# Reshaping a minibinder against a Pseudomonas carbohydrate-binding module protein

A lone proline sat on an exposed strand of the binding site, with a binder phenylalanine resting against its ring. The target was a glycosyl hydrolase family 98 putative carbohydrate-binding module domain-containing protein from an unclassified Pseudomonas, possibly just one domain of it. The binder had 65 residues and met it with three strands.

Target sequence: MNTKLIDETTFDEEEWNGWYADSAYPMEIVKQGSRYYAQPGPTSPSAIAVLTKHFSLKHGEEHLFQLRYKATVDAWYTLYFDQRTLTSVELKKTSEATISVPFKLVESEGGPGSLRIQIQPPPDSRNDAVAIDTLYLAAVSR

Starting binder: NLEIEFFIIEAEYEDEDGESTEYYINIFIYDKETGESYLVKFKVNGTEEEAEELLEELEEEVENQ

A model of the two together, with the target as the first chain:
Amino acid sequence: MNTKLIDETTFDEEEWNGWYADSAYPMEIVKQGSRYYAQPGPTSPSAIAVLTKHFSLKHGEEHLFQLRYKATVDAWYTLYFDQRTLTSVELKKTSEATISVPFKLVESEGGPGSLRIQIQPPPDSRNDAVAIDTLYLAAVSR
Amino acid sequence: NLEIEFFIIEAEYEDEDGESTEYYINIFIYDKETGESYLVKFKVNGTEEEAEELLEELEEEVENQ
Repeated sequence: MNTKLIDETTFDEEEWNGWYADSAYPMEIVKQGSRYYAQPGPTSPSAIAVLTKHFSLKHGEEHLFQLRYKATVDAWYTLYFDQRTLTSVELKKTSEATISVPFKLVESEGGPGSLRIQIQPPPDSRNDAVAIDTLYLAAVSR
Repeated sequence: NLEIEFFIIEAEYEDEDGESTEYYINIFIYDKETGESYLVKFKVNGTEEEAEELLEELEEEVENQ
């Protein structure tokens, strides 16, 4: 099994690499030690994180999306392509974790579209409760 | 007329107590006639090998339909 990199975002040097936030939930990049994290910003009304990036992907091919994060609370993670939920899983409290989600697009989804992540911690969580270190997308060949 | 795909979701934790990994089976169901899709997900208690074995068993059951 081989992977071919499509996109990798580490937020290094405060670069968004084409990911953008929902305007209702502003995001920021912060540096902690040698690492950069994307998280809800100080002006956001809640600790919900929503990030979107546009891609043009082929249907029928397997893809792999990885989220690397840290968290001081448990939270709920949903990954979408356009309007379709690819998965919905719990993010456990941790100093570091990677969630790896394989997926294939159906025929109607091939071509231009968007990946969207949504991370929802408990109500009234701090805006730094879940911080995103890396977003990674690859094509998988077998 | 249903398209069913199985995937293993992997959660790798690295913290001060060491490394651990959890696995989930993700079942995607797509109805080609209506365009409707459904997602079923459940946690696999065990190793990667046990998750892979369960996935293979599920795939065989679908193929035997």

Every structure and change in binding described here was computed, not measured.

The binder's first strand paired backbone to backbone with target Glu96, Thr98 and Ser100, while its second and third reached the target stretch from Arg84 to Val89. Each mutant was made from, and compared with, the parent sequence, meaning the best design up to that point.

1. Tyr30Arg replaced a second-strand ring that leaned on target Val106. Predicted affinity declined from that of the parent sequence. The arginine only grazed Val106, suggesting that a flexible, charged side chain covered this nonpolar spot less well than a ring.

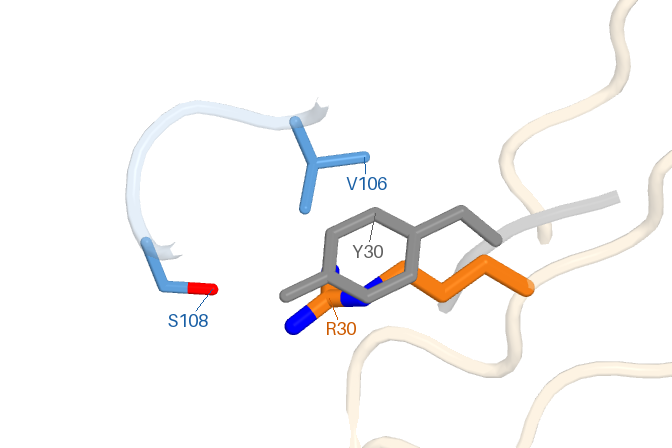
Tyr30Arg, with the old side chain in gray, the new one in orange, and target Val106 and Ser108 in blue. Only one of the repeated predictions is pictured each time, with dashes for its possible hydrogen bonds; the discussion ignores those that don't recur across predictions.

2. Ser37Gly and Leu39Arg altered the third strand, where the serine brushed target Arg84 and the leucine lay against Thr87. This mutant's affinity was estimated to be far lower than the parent's. It could not be placed reliably on the target, so there were no contacts to interpret. Glycine may have loosened the strand, or arginine may have been repelled by target Arg84.

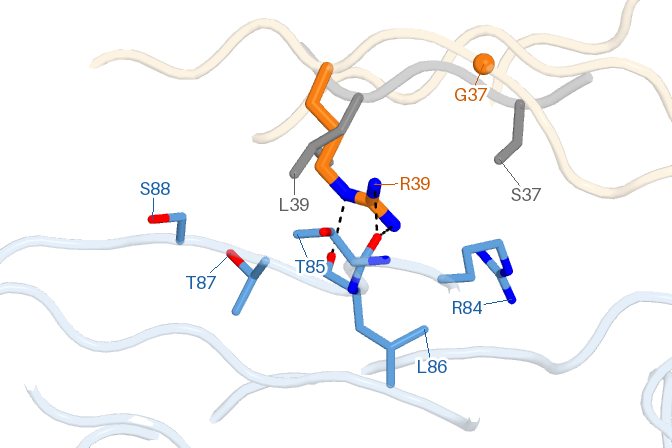
Leu39Arg and Ser37Gly, with target Arg84 through Ser88.

3. Lys41Ile exchanged a third-strand lysine that touched target Ser88 and Val89. The substitution was predicted to favor complex formation and was carried forward. Isoleucine settled against target Thr87 and Ser88, and binder Leu39 gained contact with target Thr85. An uncharged, beta-branched side chain probably suited both the strand and the small residues opposite.

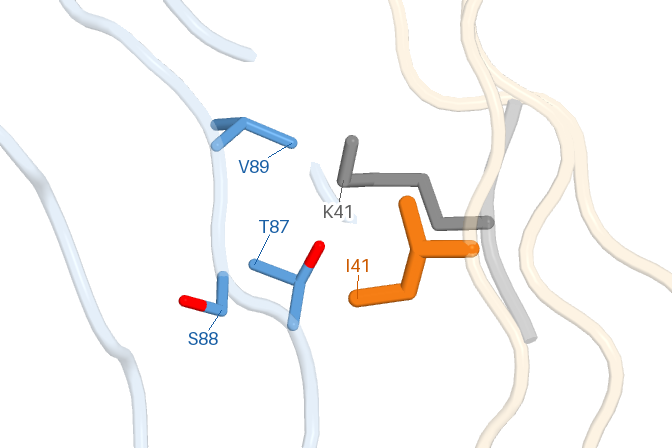
Lys41Ile, with target Thr87, Ser88 and Val89.

4. Phe7Met removed the first-strand ring nestled among target Glu62, Pro102, Phe103 and Lys104. The prediction was a probable wash, and the parent sequence stayed. Methionine lost Glu62 but kept the others, so a flexible hydrophobic chain could apparently stand in for the ring.

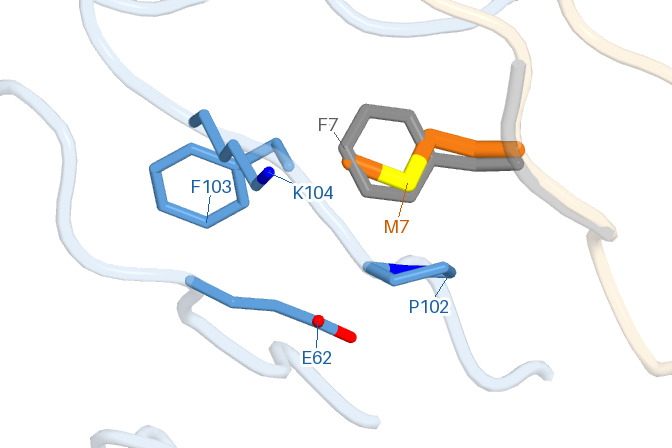
Phe7Met, with target Glu62, Pro102, Phe103 and Lys104.

5. Ala11Ser and Tyr30Trp changed a first-strand alanine that scarcely reached target Ile99 and the tyrosine on target Val106. Computed affinity showed no real departure from the parent's, and neither was kept. Serine made closer contact with Ile99, while tryptophan still covered Val106, consistent with either aromatic ring serving there.

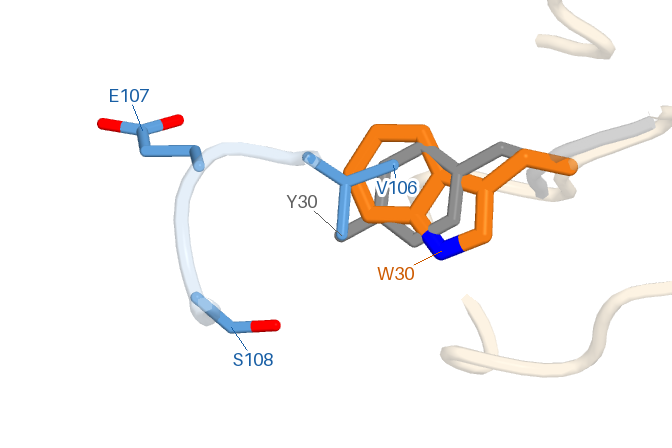
Tyr30Trp, with target Val106, Glu107 and Ser108.

6. Asn26Phe replaced a second-strand asparagine hydrogen-bonded to target Thr87 and the backbone of Leu86. Estimated affinity fell far below that of the parent sequence, and no trustworthy arrangement of the complex emerged. A phenyl ring cannot make those hydrogen bonds, and its bulk may also have crowded the interface.

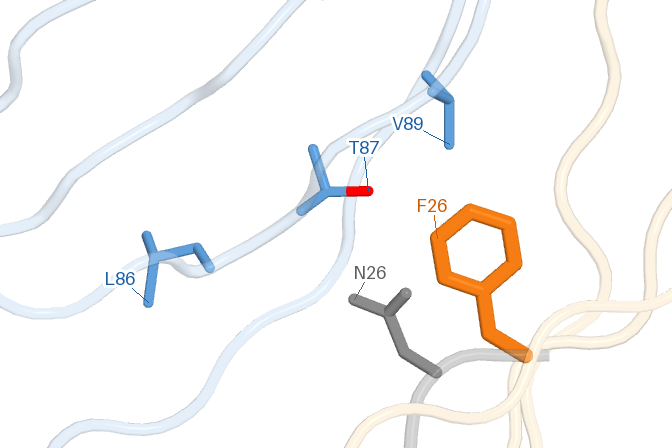
Asn26Phe, with target Leu86, Thr87 and Val89.

7. Phe28Tyr added a hydroxyl to a second-strand ring that rested on target Leu86. Complex formation was predicted to be essentially unaffected, so phenylalanine stayed. The tyrosine lay against target Arg84 and hydrogen-bonded to it, perhaps trading one contact for another of similar worth.

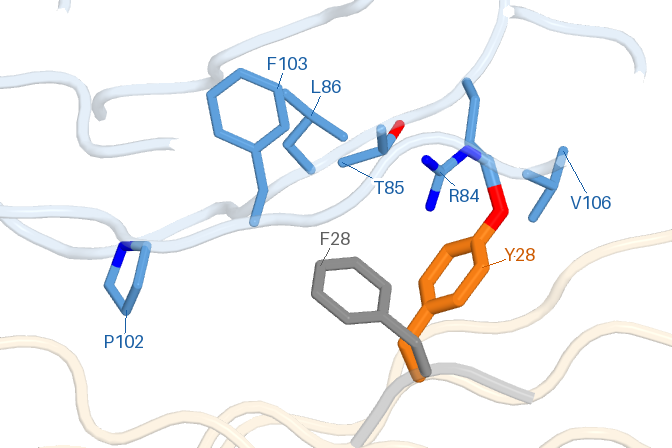
Phe28Tyr, with target residues including Arg84, Leu86 and Val106.

8. Glu5Lys reversed the charge of a first-strand glutamate that lay along target Lys104 in a salt bridge. The modelled result was a probable impairment. The new lysine sat close to Lys104, so repulsion had presumably replaced attraction.

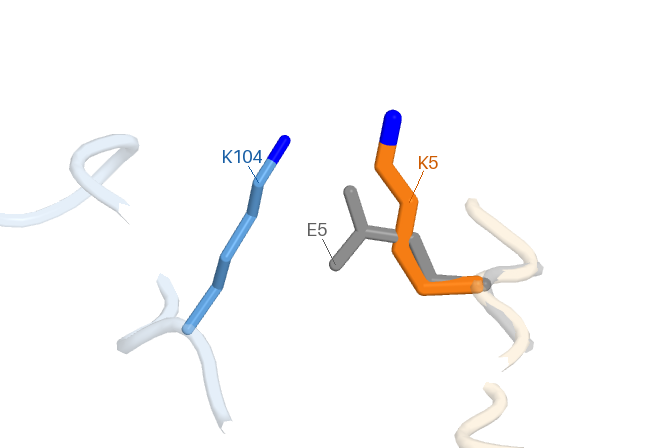
Glu5Lys, with target Lys104.

9. Ile9Tyr enlarged a first-strand residue in contact with target Val101. Predicted affinity dropped steeply from the parent's. The tyrosine touched target Val89 and Ile99 through Pro102, but binder Tyr24 lost its contact with Val89 and binder Asn26 lost its hydrogen bond to target Thr87. The ring seemed to have made room for itself at its neighbors' expense.

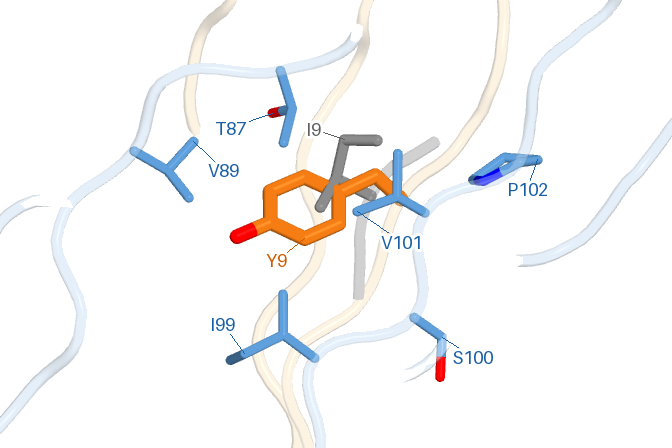
Ile9Tyr, with target Thr87, Val89 and Ile99 through Pro102.

10. Glu10Gln and Phe28Tyr changed a first-strand residue paired through its backbone with target Ser100, and the ring on target Leu86. Affinity was estimated to be close to the parent's, and neither was retained. Glutamine preserved the pairing, which needs no side-chain atoms. This time the tyrosine stayed on Leu86 and hydrogen-bonded to its backbone, with no evident benefit.

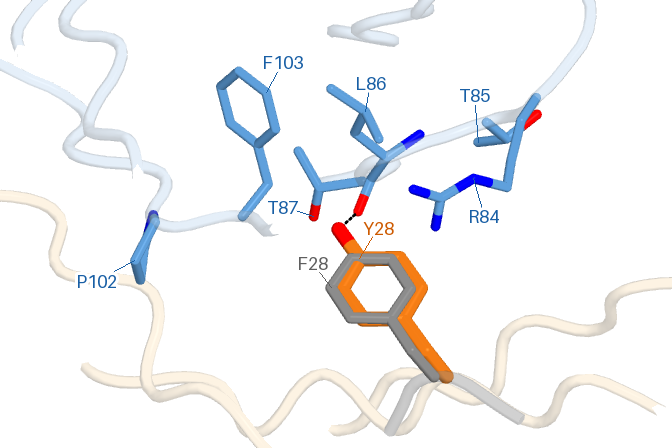
Phe28Tyr, with target Arg84 through Thr87, Pro102 and Phe103.

11. Glu10Thr changed that same backbone partner of target Ser100 on its own. The substitution was expected to favor complex formation and joined the parent sequence. The pairing persisted, and farther along, binder Asp15 gained hydrogen bonds to target Thr94 and Ser95. Threonine's preference for strands may have helped, though the contacts at position 10 did not explain the gain.

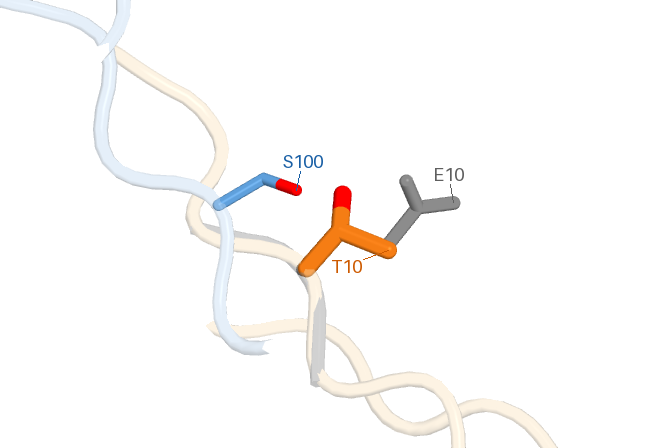
Glu10Thr, with target Ser100.

12. Phe28Tyr was tried in the new parent sequence, where the ring touched target Arg84 and Val106. It was computed to be a probable wash and was set aside. Tyrosine hydrogen-bonded to Arg84 but no longer rested on Val106, apparently another even trade.

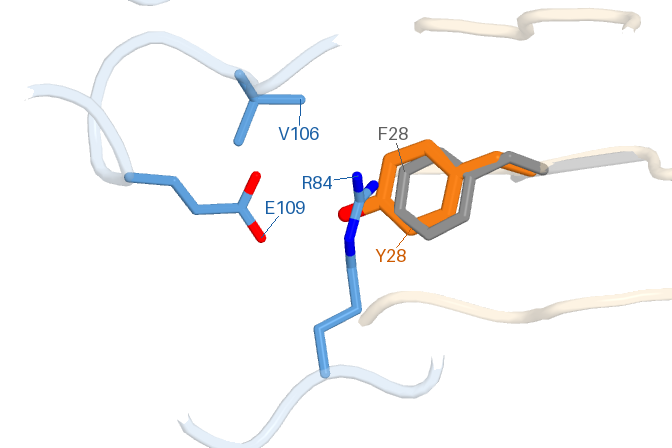
Phe28Tyr, with target Arg84, Val106 and Glu109.

13. Ile8Met and Leu39Val altered a first-strand residue that skimmed target Ser100 and Pro102, and the leucine on target Thr85 and Thr87. Predicted affinity held about level, leaving the parent sequence in place. Methionine remained peripheral, and valine kept Thr85 but not Thr87. Binder Ile9 picked up Thr87, possibly compensating.

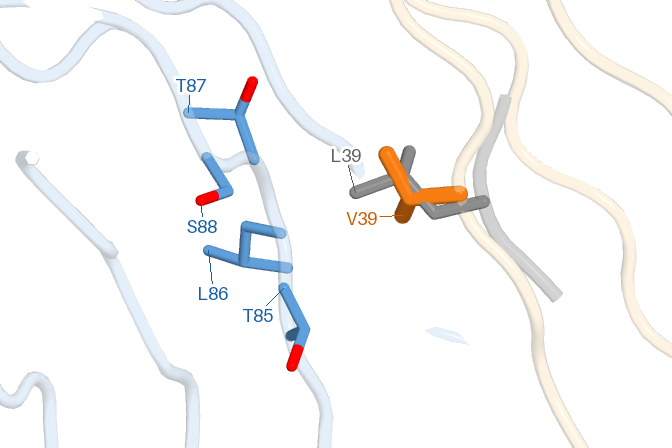
Leu39Val, with target Thr85 through Ser88.

14. Leu39Lys put a positive charge where the leucine met target Thr85 and Thr87. The mutant's affinity was estimated to be much lower than the parent's. Lysine touched both threonines and Ser88, but binder Ile41 shifted from target Thr87 and Ser88 to Val89, which binder Tyr24 lost. As Leu39Arg had hinted, a long, positive side chain seemed to disturb this patch.

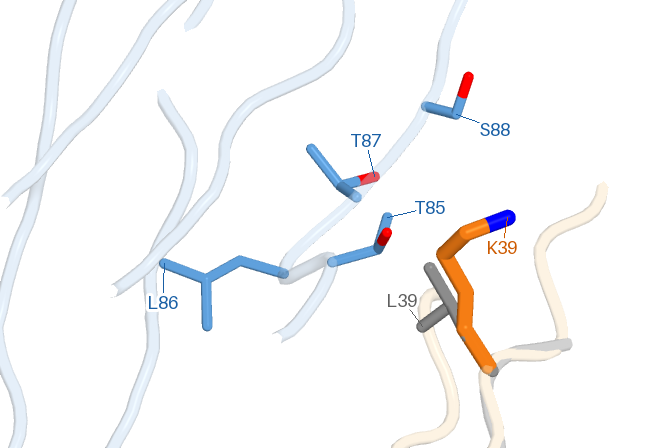
Leu39Lys, with target Thr85 through Ser88.

15. Glu5Leu and Ala11Gln replaced the salt-bridge partner of target Lys104 and the alanine just within reach of target Ile99. Together they were predicted to favor complex formation, and both were kept. Leucine lay against Lys104, while glutamine contacted Ile99 and hydrogen-bonded to target Tyr69 and the backbone of Glu90. Glutamine plausibly filled unused space and leucine may have suited the lysine's hydrocarbon stem, but neither was tested alone.

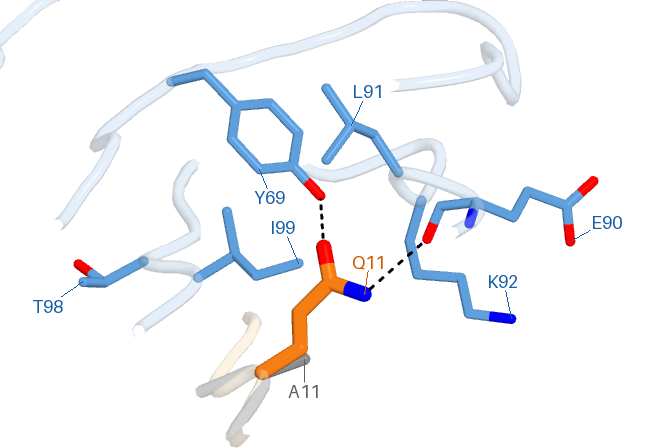
Ala11Gln, with target residues including Tyr69, Glu90 and Ile99.

16. Thr10Glu and Ile41Val restored the glutamate opposite target Ser100 and shortened the isoleucine on target Thr87 and Ser88. The prediction was a probable wash, so the parent sequence stood. The backbone pairing held, valine made only glancing contact, and binder Leu39 gained target Leu86. Threonine's earlier advantage may have depended on context, or the valine may have offset its loss.

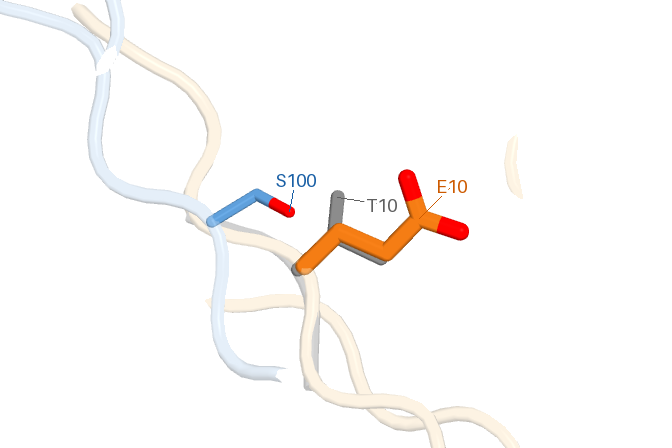
Thr10Glu, with target Ser100.

The best design was mutant 15, which carried Glu5Leu, Glu10Thr, Ala11Gln and Lys41Ile. It was predicted to bind far better than the starting binder, and its interface was modelled with confidence.

Final binder: NLEILFFIITQEYEDEDGESTEYYINIFIYDKETGESYLVIFKVNGTEEEAEELLEELEEEVENQ

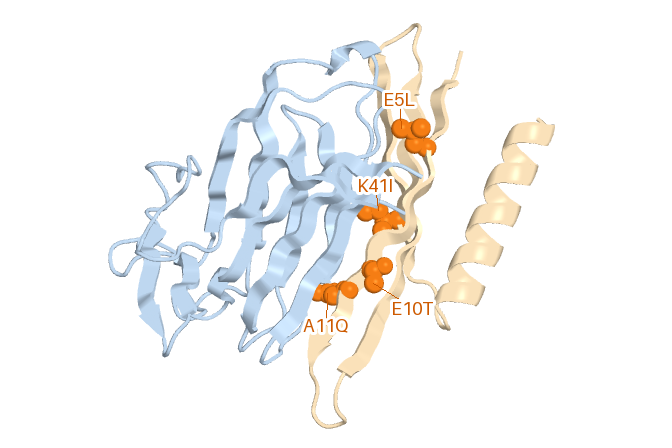
The whole final complex, with the target in pale blue, the binder in pale orange, and side chains that differ from the start as orange spheres.

The predictions favored a binder that paired with the target's exposed strand through the backbone of positions 10, 12 and 14, with threonine at 10 helpful in at least one setting. Beside that pairing, they favored isoleucine over a bulky ring at 9, asparagine at 26 to hydrogen-bond with target Leu86 and Thr87, and branched hydrophobic residues at 39 and 41. Leucine at 5 and glutamine at 11 were favored as a pair. Position 7 accepted phenylalanine or methionine against target Pro102, and positions 28 and 30 accepted each aromatic ring tried. The substitutions to avoid put positive charge at 5, 30 or especially 39, or large rings at 9 or 26.